User: A glutamate juts from a helix of the bleomycin resistance protein from Halobacteriales, in the site covered by a 64-residue minibinder. How do the two fit together?

Target sequence: MEWAPLTPELLVTDYQKSFSFYVETLDFTAEYTREDPLFAYLSVEGAQLMIEERTGSEWWVTSEINHPYGRGVNFQITVDAIDPYANRLKNDGYQLFKGIQEEWYQVDEGESGNRQFLIQDPDGYLLRFMEHIGTR

Starting binder: VDPEALARMSRPRLRRHLAALQRNLRRTRDRLARETDPESRRQLRANEDFLARWIAAYRAALRR

Predicted structure:
């Protein structure tokens, strides 16, 4: 696997719940894990992110953190098809932040299309799953 | 893995999650079979052991 040169690291309040969300519900690959604190490096279709158990002693916390986490940020995850991810989330009882939408954007003399949905993880980090559907 | 959290899961949900963990373990083992770098191999072995412990917890929950 080619390591991404930019990889977000997300502090999570309940590691088991977050690990289950990404790895078990969404079928992300846990590329490696560590303990003390609990940590996972996760990937899906080339997209990469990390989750780390919040212990309260993190040297890289810039200010007080309150729920929902990740305010003002979303993570776009490009996948081949979004429907399997949306279905897994619904099967596990998650509510989508925004349901599947199809959007077309002007490019050159035509349009480029995508389909996407948004979901918050257990701490509120906003994920945007997107697939390209082509040009017209 | 928190056994009380697993006890609250439905059996169909336990099975789906176990299957995802088993797929993850197979991916790890496939990479380990091809990996030659010693540090990468150590990380993959540690990940294999972690996933095996989680899988064992799910199997125990399904046996109750």
């Amino acid at each position: 696997m080619e390591w991404a040169p930019l990889t977000p690291e997300l502090l999570v309040t309940d590691y088991q719940k977050s690990f289950s969300f990404y790895v078990e519900t969404l079928d992300f690959t846990a590329e490696y894990t560590r303990e003390d604190p609990l940590f996972a490096y996760l990937s899906v279709e080339g997209a990469q992110l990390m989750i780390e158990e919040r212990t309260g002693s993190e040297w890289w916390v810039t200010s007080e953190i309150n729920h929902p986490y990740g305010r003002g940020v979303n993570f776009q995850i490009t996948v081949d098809a979004i429907d399997p991810y949306a279905n897994r989330l619904k099967n596990d009882g998650y509510q989508l932040f925004k349901g599947i939408q199809e959007e077309w954007y002007q490019v050159d003399e035509g349009e480029s299309g995508n389909r996407q949905f948004l979901i918050q993880d257990p701490d509120g980090y906003l994920l945007r799953f997107m697939e390209h559907i082509g040009t017209r | 893995v928190d056994p009380e959290a697993l006890a609250r899961m439905s059996r169909p949900r336990l099975r789906r999650h176990l299957a995802a963990l088993q797929r993850n373990l197979r991916r790890t083992r496939d990479r380990l079979a091809r990996e030659t770098d010693p540090e990468s191999r150590r990380q993959l072995r540690a990940n294999e052991d972690f996933l095996a412990r989680w899988i064992a917890a799910y199997r125990a929950a399904l046996r109750r």

Advisor: That glutamate is target E24, which hydrogen bonds with binder H17 and Y58. Arginines along the binder's second helix pair with target D92, D27 and E31, while its third helix lays aromatic rings against target F19. All structures and outcomes here come from a structure prediction model, not from measurement, and real binding may differ.

User: Taking that as the parent sequence, what does V1T+R23I do?

Advisor: Predicted binding is weaker. Binder V1, in the opening loop, only grazes target Q16, whereas R23 in the second helix forms a salt bridge with target D27. Losing that charge pair is the likelier cause, but the swaps come together and the mutant cannot be placed reliably.

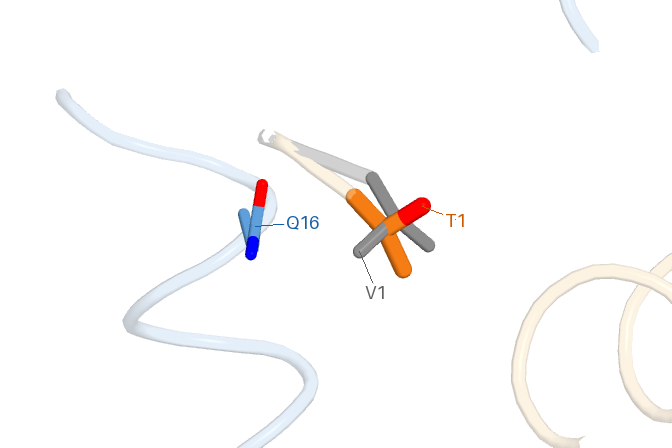
V1T near target Q16, overlaid on the parent pose, with the old side chain gray, the new one orange and target residues blue. The close-ups each come from a single predicted structure, whose polar contacts are dashed; a bond that most other predictions lack is treated as absent in the text.

User: What about R31F, further along the second helix?

Advisor: The modelled interface deteriorates. The arginine pairs with E31 on a target strand, and an uncharged ring cannot replace that attraction. This probably explains the result, though the phenylalanine's own contacts are uncertain.

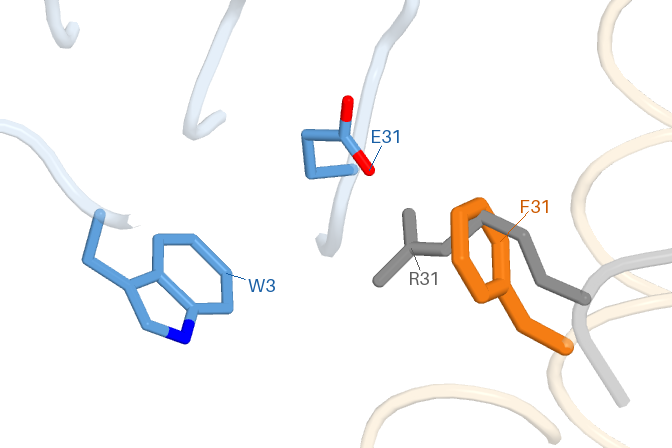
R31F with target W3 and E31.

User: And N24Q, in the same helix?

Advisor: This mutant has weaker predicted binding. Binder N24 hydrogen bonds to the backbone of target F28 and A30 and rests against T29. Glutamine keeps the amide but adds a carbon, which may carry it past those backbone groups. No dependable pose emerges.

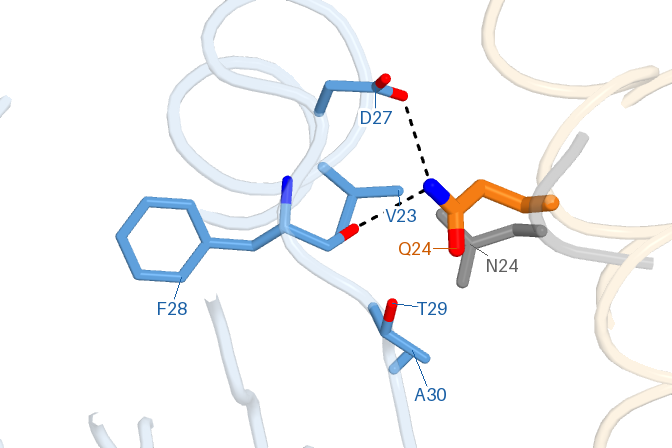
N24Q with target V23, D27, F28, T29 and A30.

User: How does A5I+R23E fare?

Advisor: Binding is expected to be weaker, and the docking is uncertain. Binder A5, in the first helix, hardly reaches target Q16. R23E puts a negative charge where a positive one pairs with target D27, so repulsion is plausible, although neither swap is tested alone.

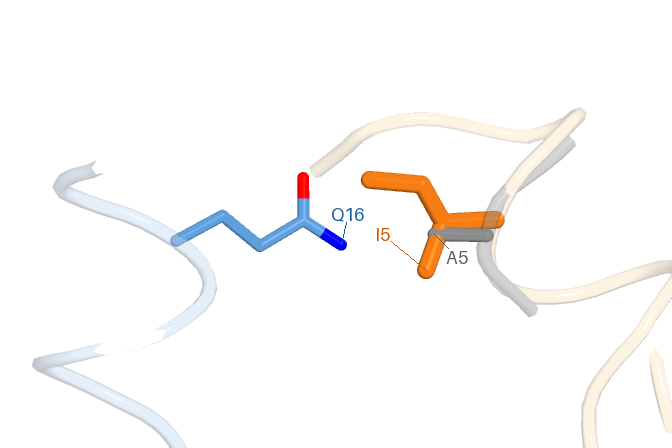
A5I near target Q16, overlaid on the parent pose.

User: What happens with L21V+R31M?

Advisor: The modelled interface deteriorates here, leaving no clear placement. Binder L21, in the second helix, lies against target E24, and valine has less reach. Methionine at 31 cannot keep the salt bridge to target E31. Either swap could contribute.

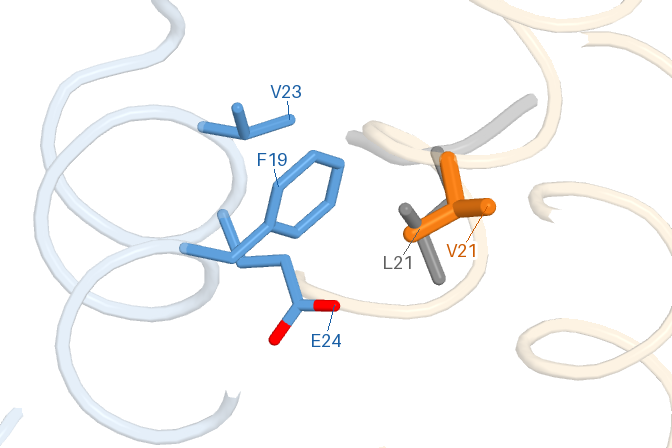
L21V with target F19, V23 and E24.

User: What does S40M do, in the third helix?

Advisor: It improves the modelled interface and joins the parent sequence. Serine has no steady partner, while methionine reaches target W3 and Y32. Its long, flexible, nonpolar side chain suits aromatic rings, and that packing apparently outweighs the loss of the salt bridge between binder R27 and target D27.

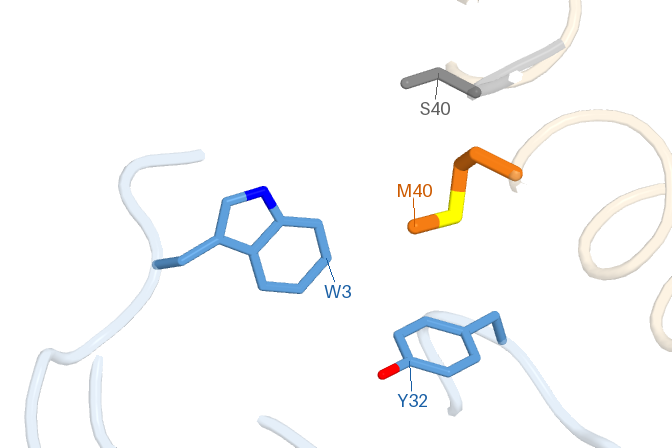
S40M with target W3 and Y32.

User: On that parent sequence, what about A20E+R31A?

Advisor: Predicted binding is much weaker, with no trustworthy pose. Binder A20, in the second helix, sits against target E24, so a glutamate there would bring like charges together. R31A also removes the bridge to target E31, and the two effects cannot be separated.

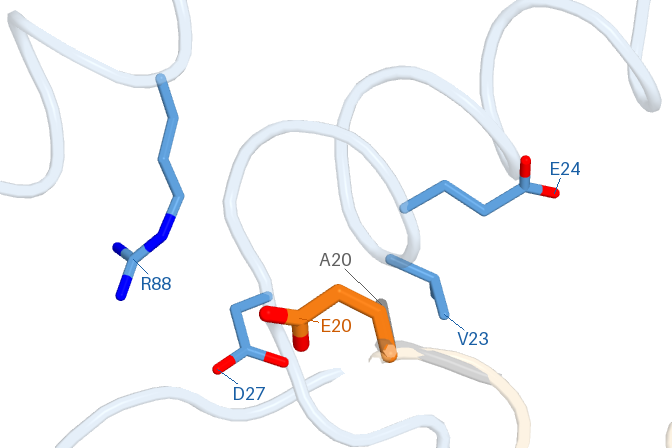
A20E overlaid on the parent pose, with target V23, E24, D27 and R88.

User: And A20Q by itself?

Advisor: The modelled interface deteriorates sharply. Glutamine is neutral, so a negative charge is not needed to upset this position. The space alanine occupies against target E24 may be too tight for a long side chain, though the mutant's placement is too doubtful to confirm that.

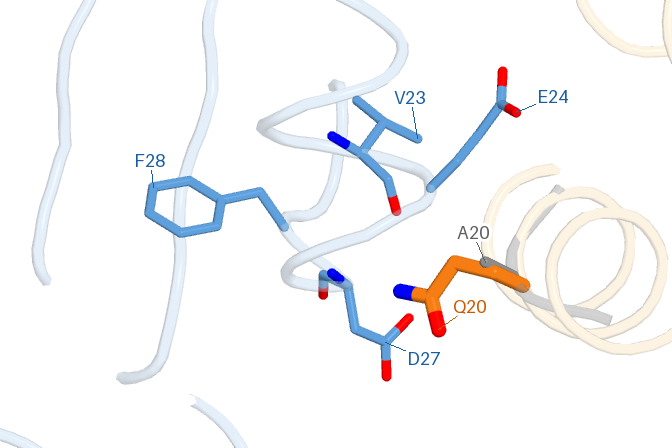
A20Q overlaid on the parent pose, with target V23, E24, D27 and F28.

User: What comes of N47D, in the third helix?

Advisor: Far weaker predicted binding, and no settled arrangement. Binder N47 hydrogen bonds to the backbone of target A30 and touches Y32 and T33. Aspartate has nearly the same shape, but its side chain cannot donate a hydrogen bond and brings negative charge to an acidic strand. Both differences may matter.

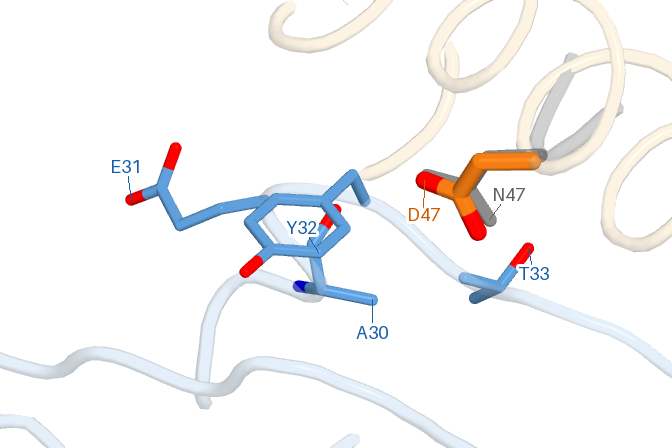
N47D overlaid on the parent pose, with target A30, E31, Y32 and T33.

User: How about N24I?

Advisor: The modelled interface deteriorates badly, and the binder's position becomes uncertain. Isoleucine has no polar group for the backbone of target F28 and A30. Taken with N24Q, this suggests that the position needs both the amide and the length of asparagine.

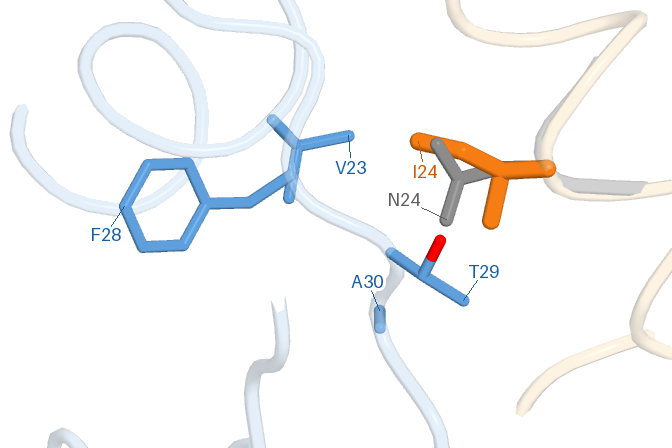
N24I overlaid on the parent pose, with target V23, F28, T29 and A30.

User: What does R31L do?

Advisor: Binding is predicted to be much weaker, without a reliable pose. Like phenylalanine, leucine offers nonpolar bulk in place of the salt bridge to target E31. These single swaps both point to the charge pair as what arginine contributes.

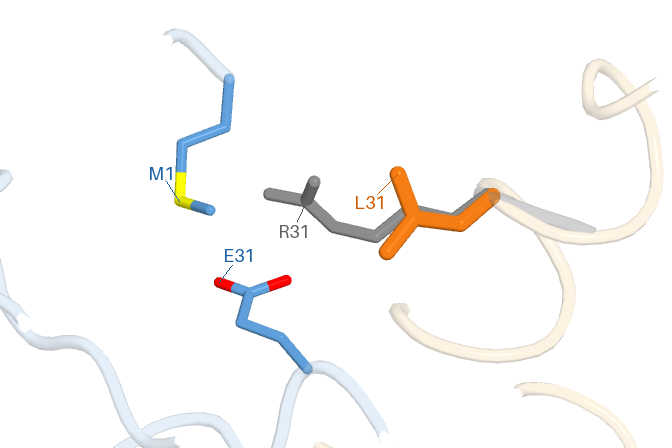
R31L overlaid on the parent pose, with target M1 and E31.

User: And A46N, in the third helix?

Advisor: The modelled interface improves greatly, so this swap is carried forward. Alanine only brushes target T33, while asparagine hydrogen bonds to it and leans on E35. Binder Q43 also gains a hydrogen bond to target R34, and binder N47 a backbone hydrogen bond with T33. The added amide seems to settle this stretch of helix along the target strand.

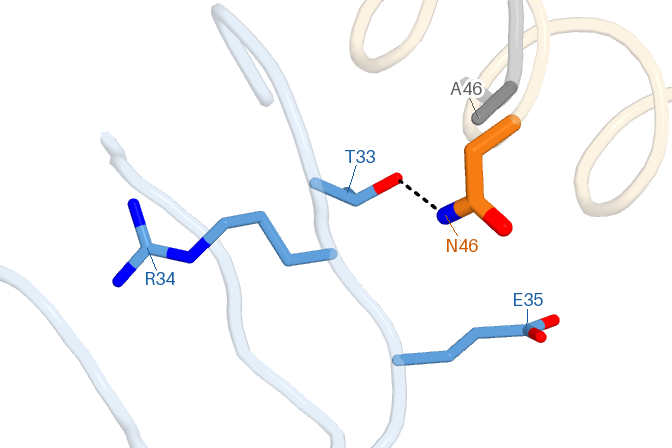
A46N with target T33, R34 and E35.

User: What happens with A20T?

Advisor: Predicted binding is about the same, and the parent sequence keeps alanine. Threonine trades the contact with target E24 for packing against V23 and D27 and hydrogen bonds to D27 and R88. Binder R23 gains a bond to the D27 backbone, but binder H17 loses its bond to E24 and its packing against target D92. Binder R16 lets go of the target N91 backbone and lies against the similarly charged R88. Gains and losses appear to cancel.

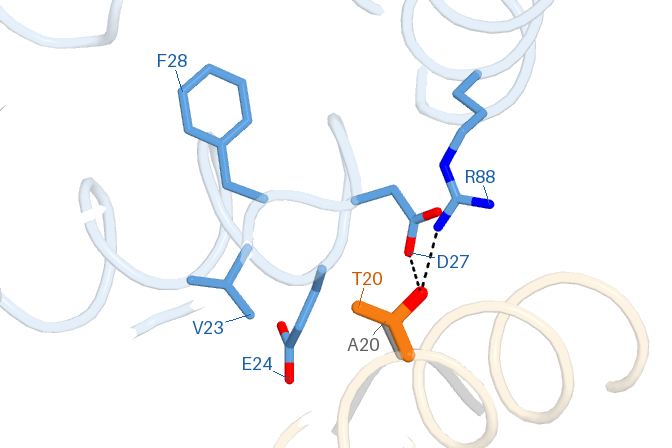
A20T with target V23, E24, D27, F28 and R88.

User: How does L21N+W54L fare?

Advisor: Predicted binding is stronger, and both swaps enter the parent sequence. Asparagine at 21 keeps leucine's contact with target E24 and adds a hydrogen bond, a natural match for a carboxylate. In the third helix, W54 touches target Q16, F19 and E24, whereas the smaller leucine keeps only the nonpolar F19. Binder H17 also stops packing against target D92. Neither swap is isolated, so the credit belongs to the pair.

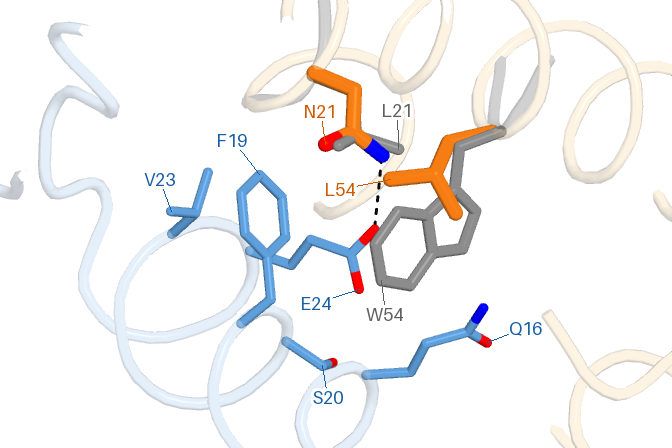
L21N+W54L with target Q16, F19, S20, V23 and E24.

User: What about M40K?

Advisor: The modelled interface deteriorates severely. In the parent sequence, M40 rests on target Y32. Lysine is similarly long but has a charged tip that is costly to shield from water, so this spot probably prefers nonpolar packing. Where the lysine would sit is unresolved.

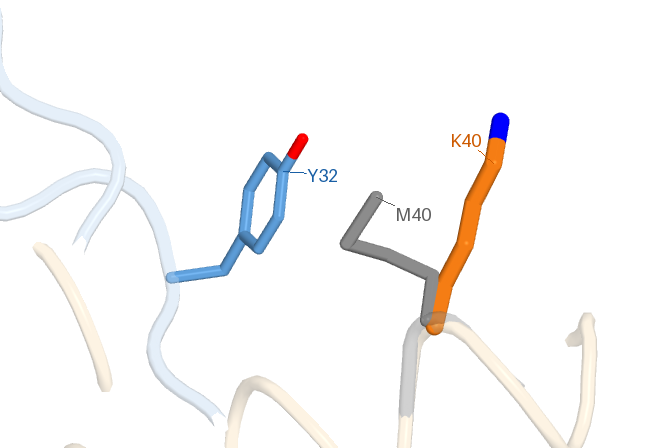
M40K overlaid on the parent pose, with target Y32.

User: And Q43G, one helical turn along?

Advisor: The modelled interface holds roughly level, so glutamine stays. Binder Q43 lies against target Y32 and R34 and hydrogen bonds to R34. Glycine instead makes a backbone-to-backbone hydrogen bond with target T33, while binder N24 and M40 regain contact with target T29 and W3, respectively. These contacts may make up for the missing side chain.

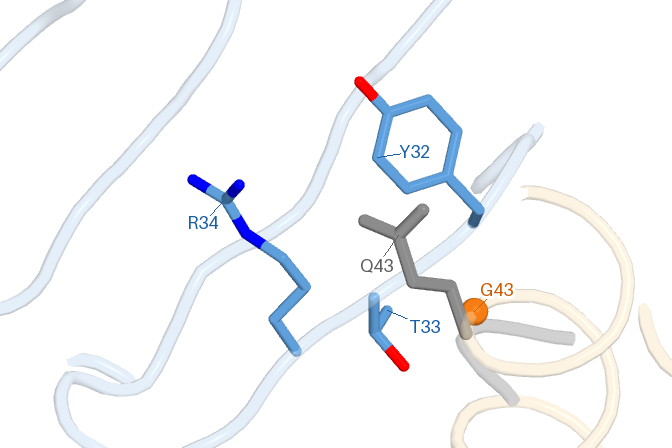
Q43G with target Y32, T33 and R34.

User: Which design comes out best overall?

Advisor: The one carrying L21N+S40M+A46N+W54L. Its predicted binding is much stronger than the starting binder's, and its interface is modelled with confidence.

Final sequence: VDPEALARMSRPRLRRHLAANQRNLRRTRDRLARETDPEMRRQLRNNEDFLARLIAAYRAALRR

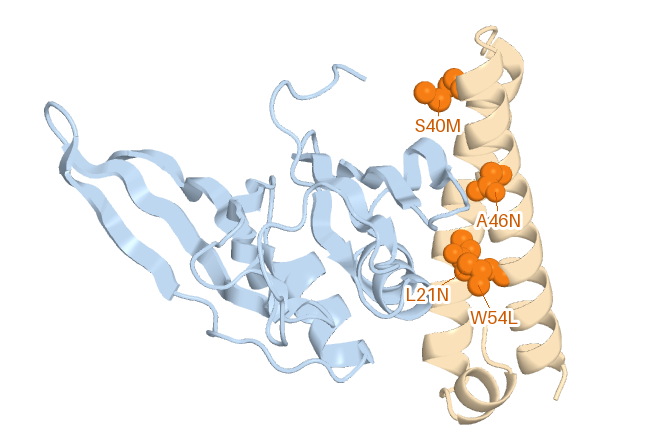
The whole final complex, with the target pale blue, the binder pale orange and side chains that differ from the start as orange spheres.

User: So what does this target want from a binder?

Advisor: The predictions favor short amides along the target's strand: binder N24 for the backbone of F28 and A30, N47 for A30 and T33, and N46 for T33. They also favor positive charge opposite its acids, most clearly binder R31 against target E31. Binder R23 pairs with target D27, though it is only changed alongside other swaps, and binder R13 and R16 pair with target D92 but go untested.

Around target E24, the best model places hydrogen bond donors, binder H17, N21 and Y58, with a small residue at 20, where alanine and threonine do about equally well. Nonpolar side chains cover the aromatic patches: binder M40 on target Y32, and binder F50, L51 and L54 on target F19. Binder position 43 tolerates losing its side chain.

The predictions argue against long side chains at binder position 20, a longer amide or a nonpolar residue at 24, nonpolar replacements at 31, lysine at 40 and aspartate at 47.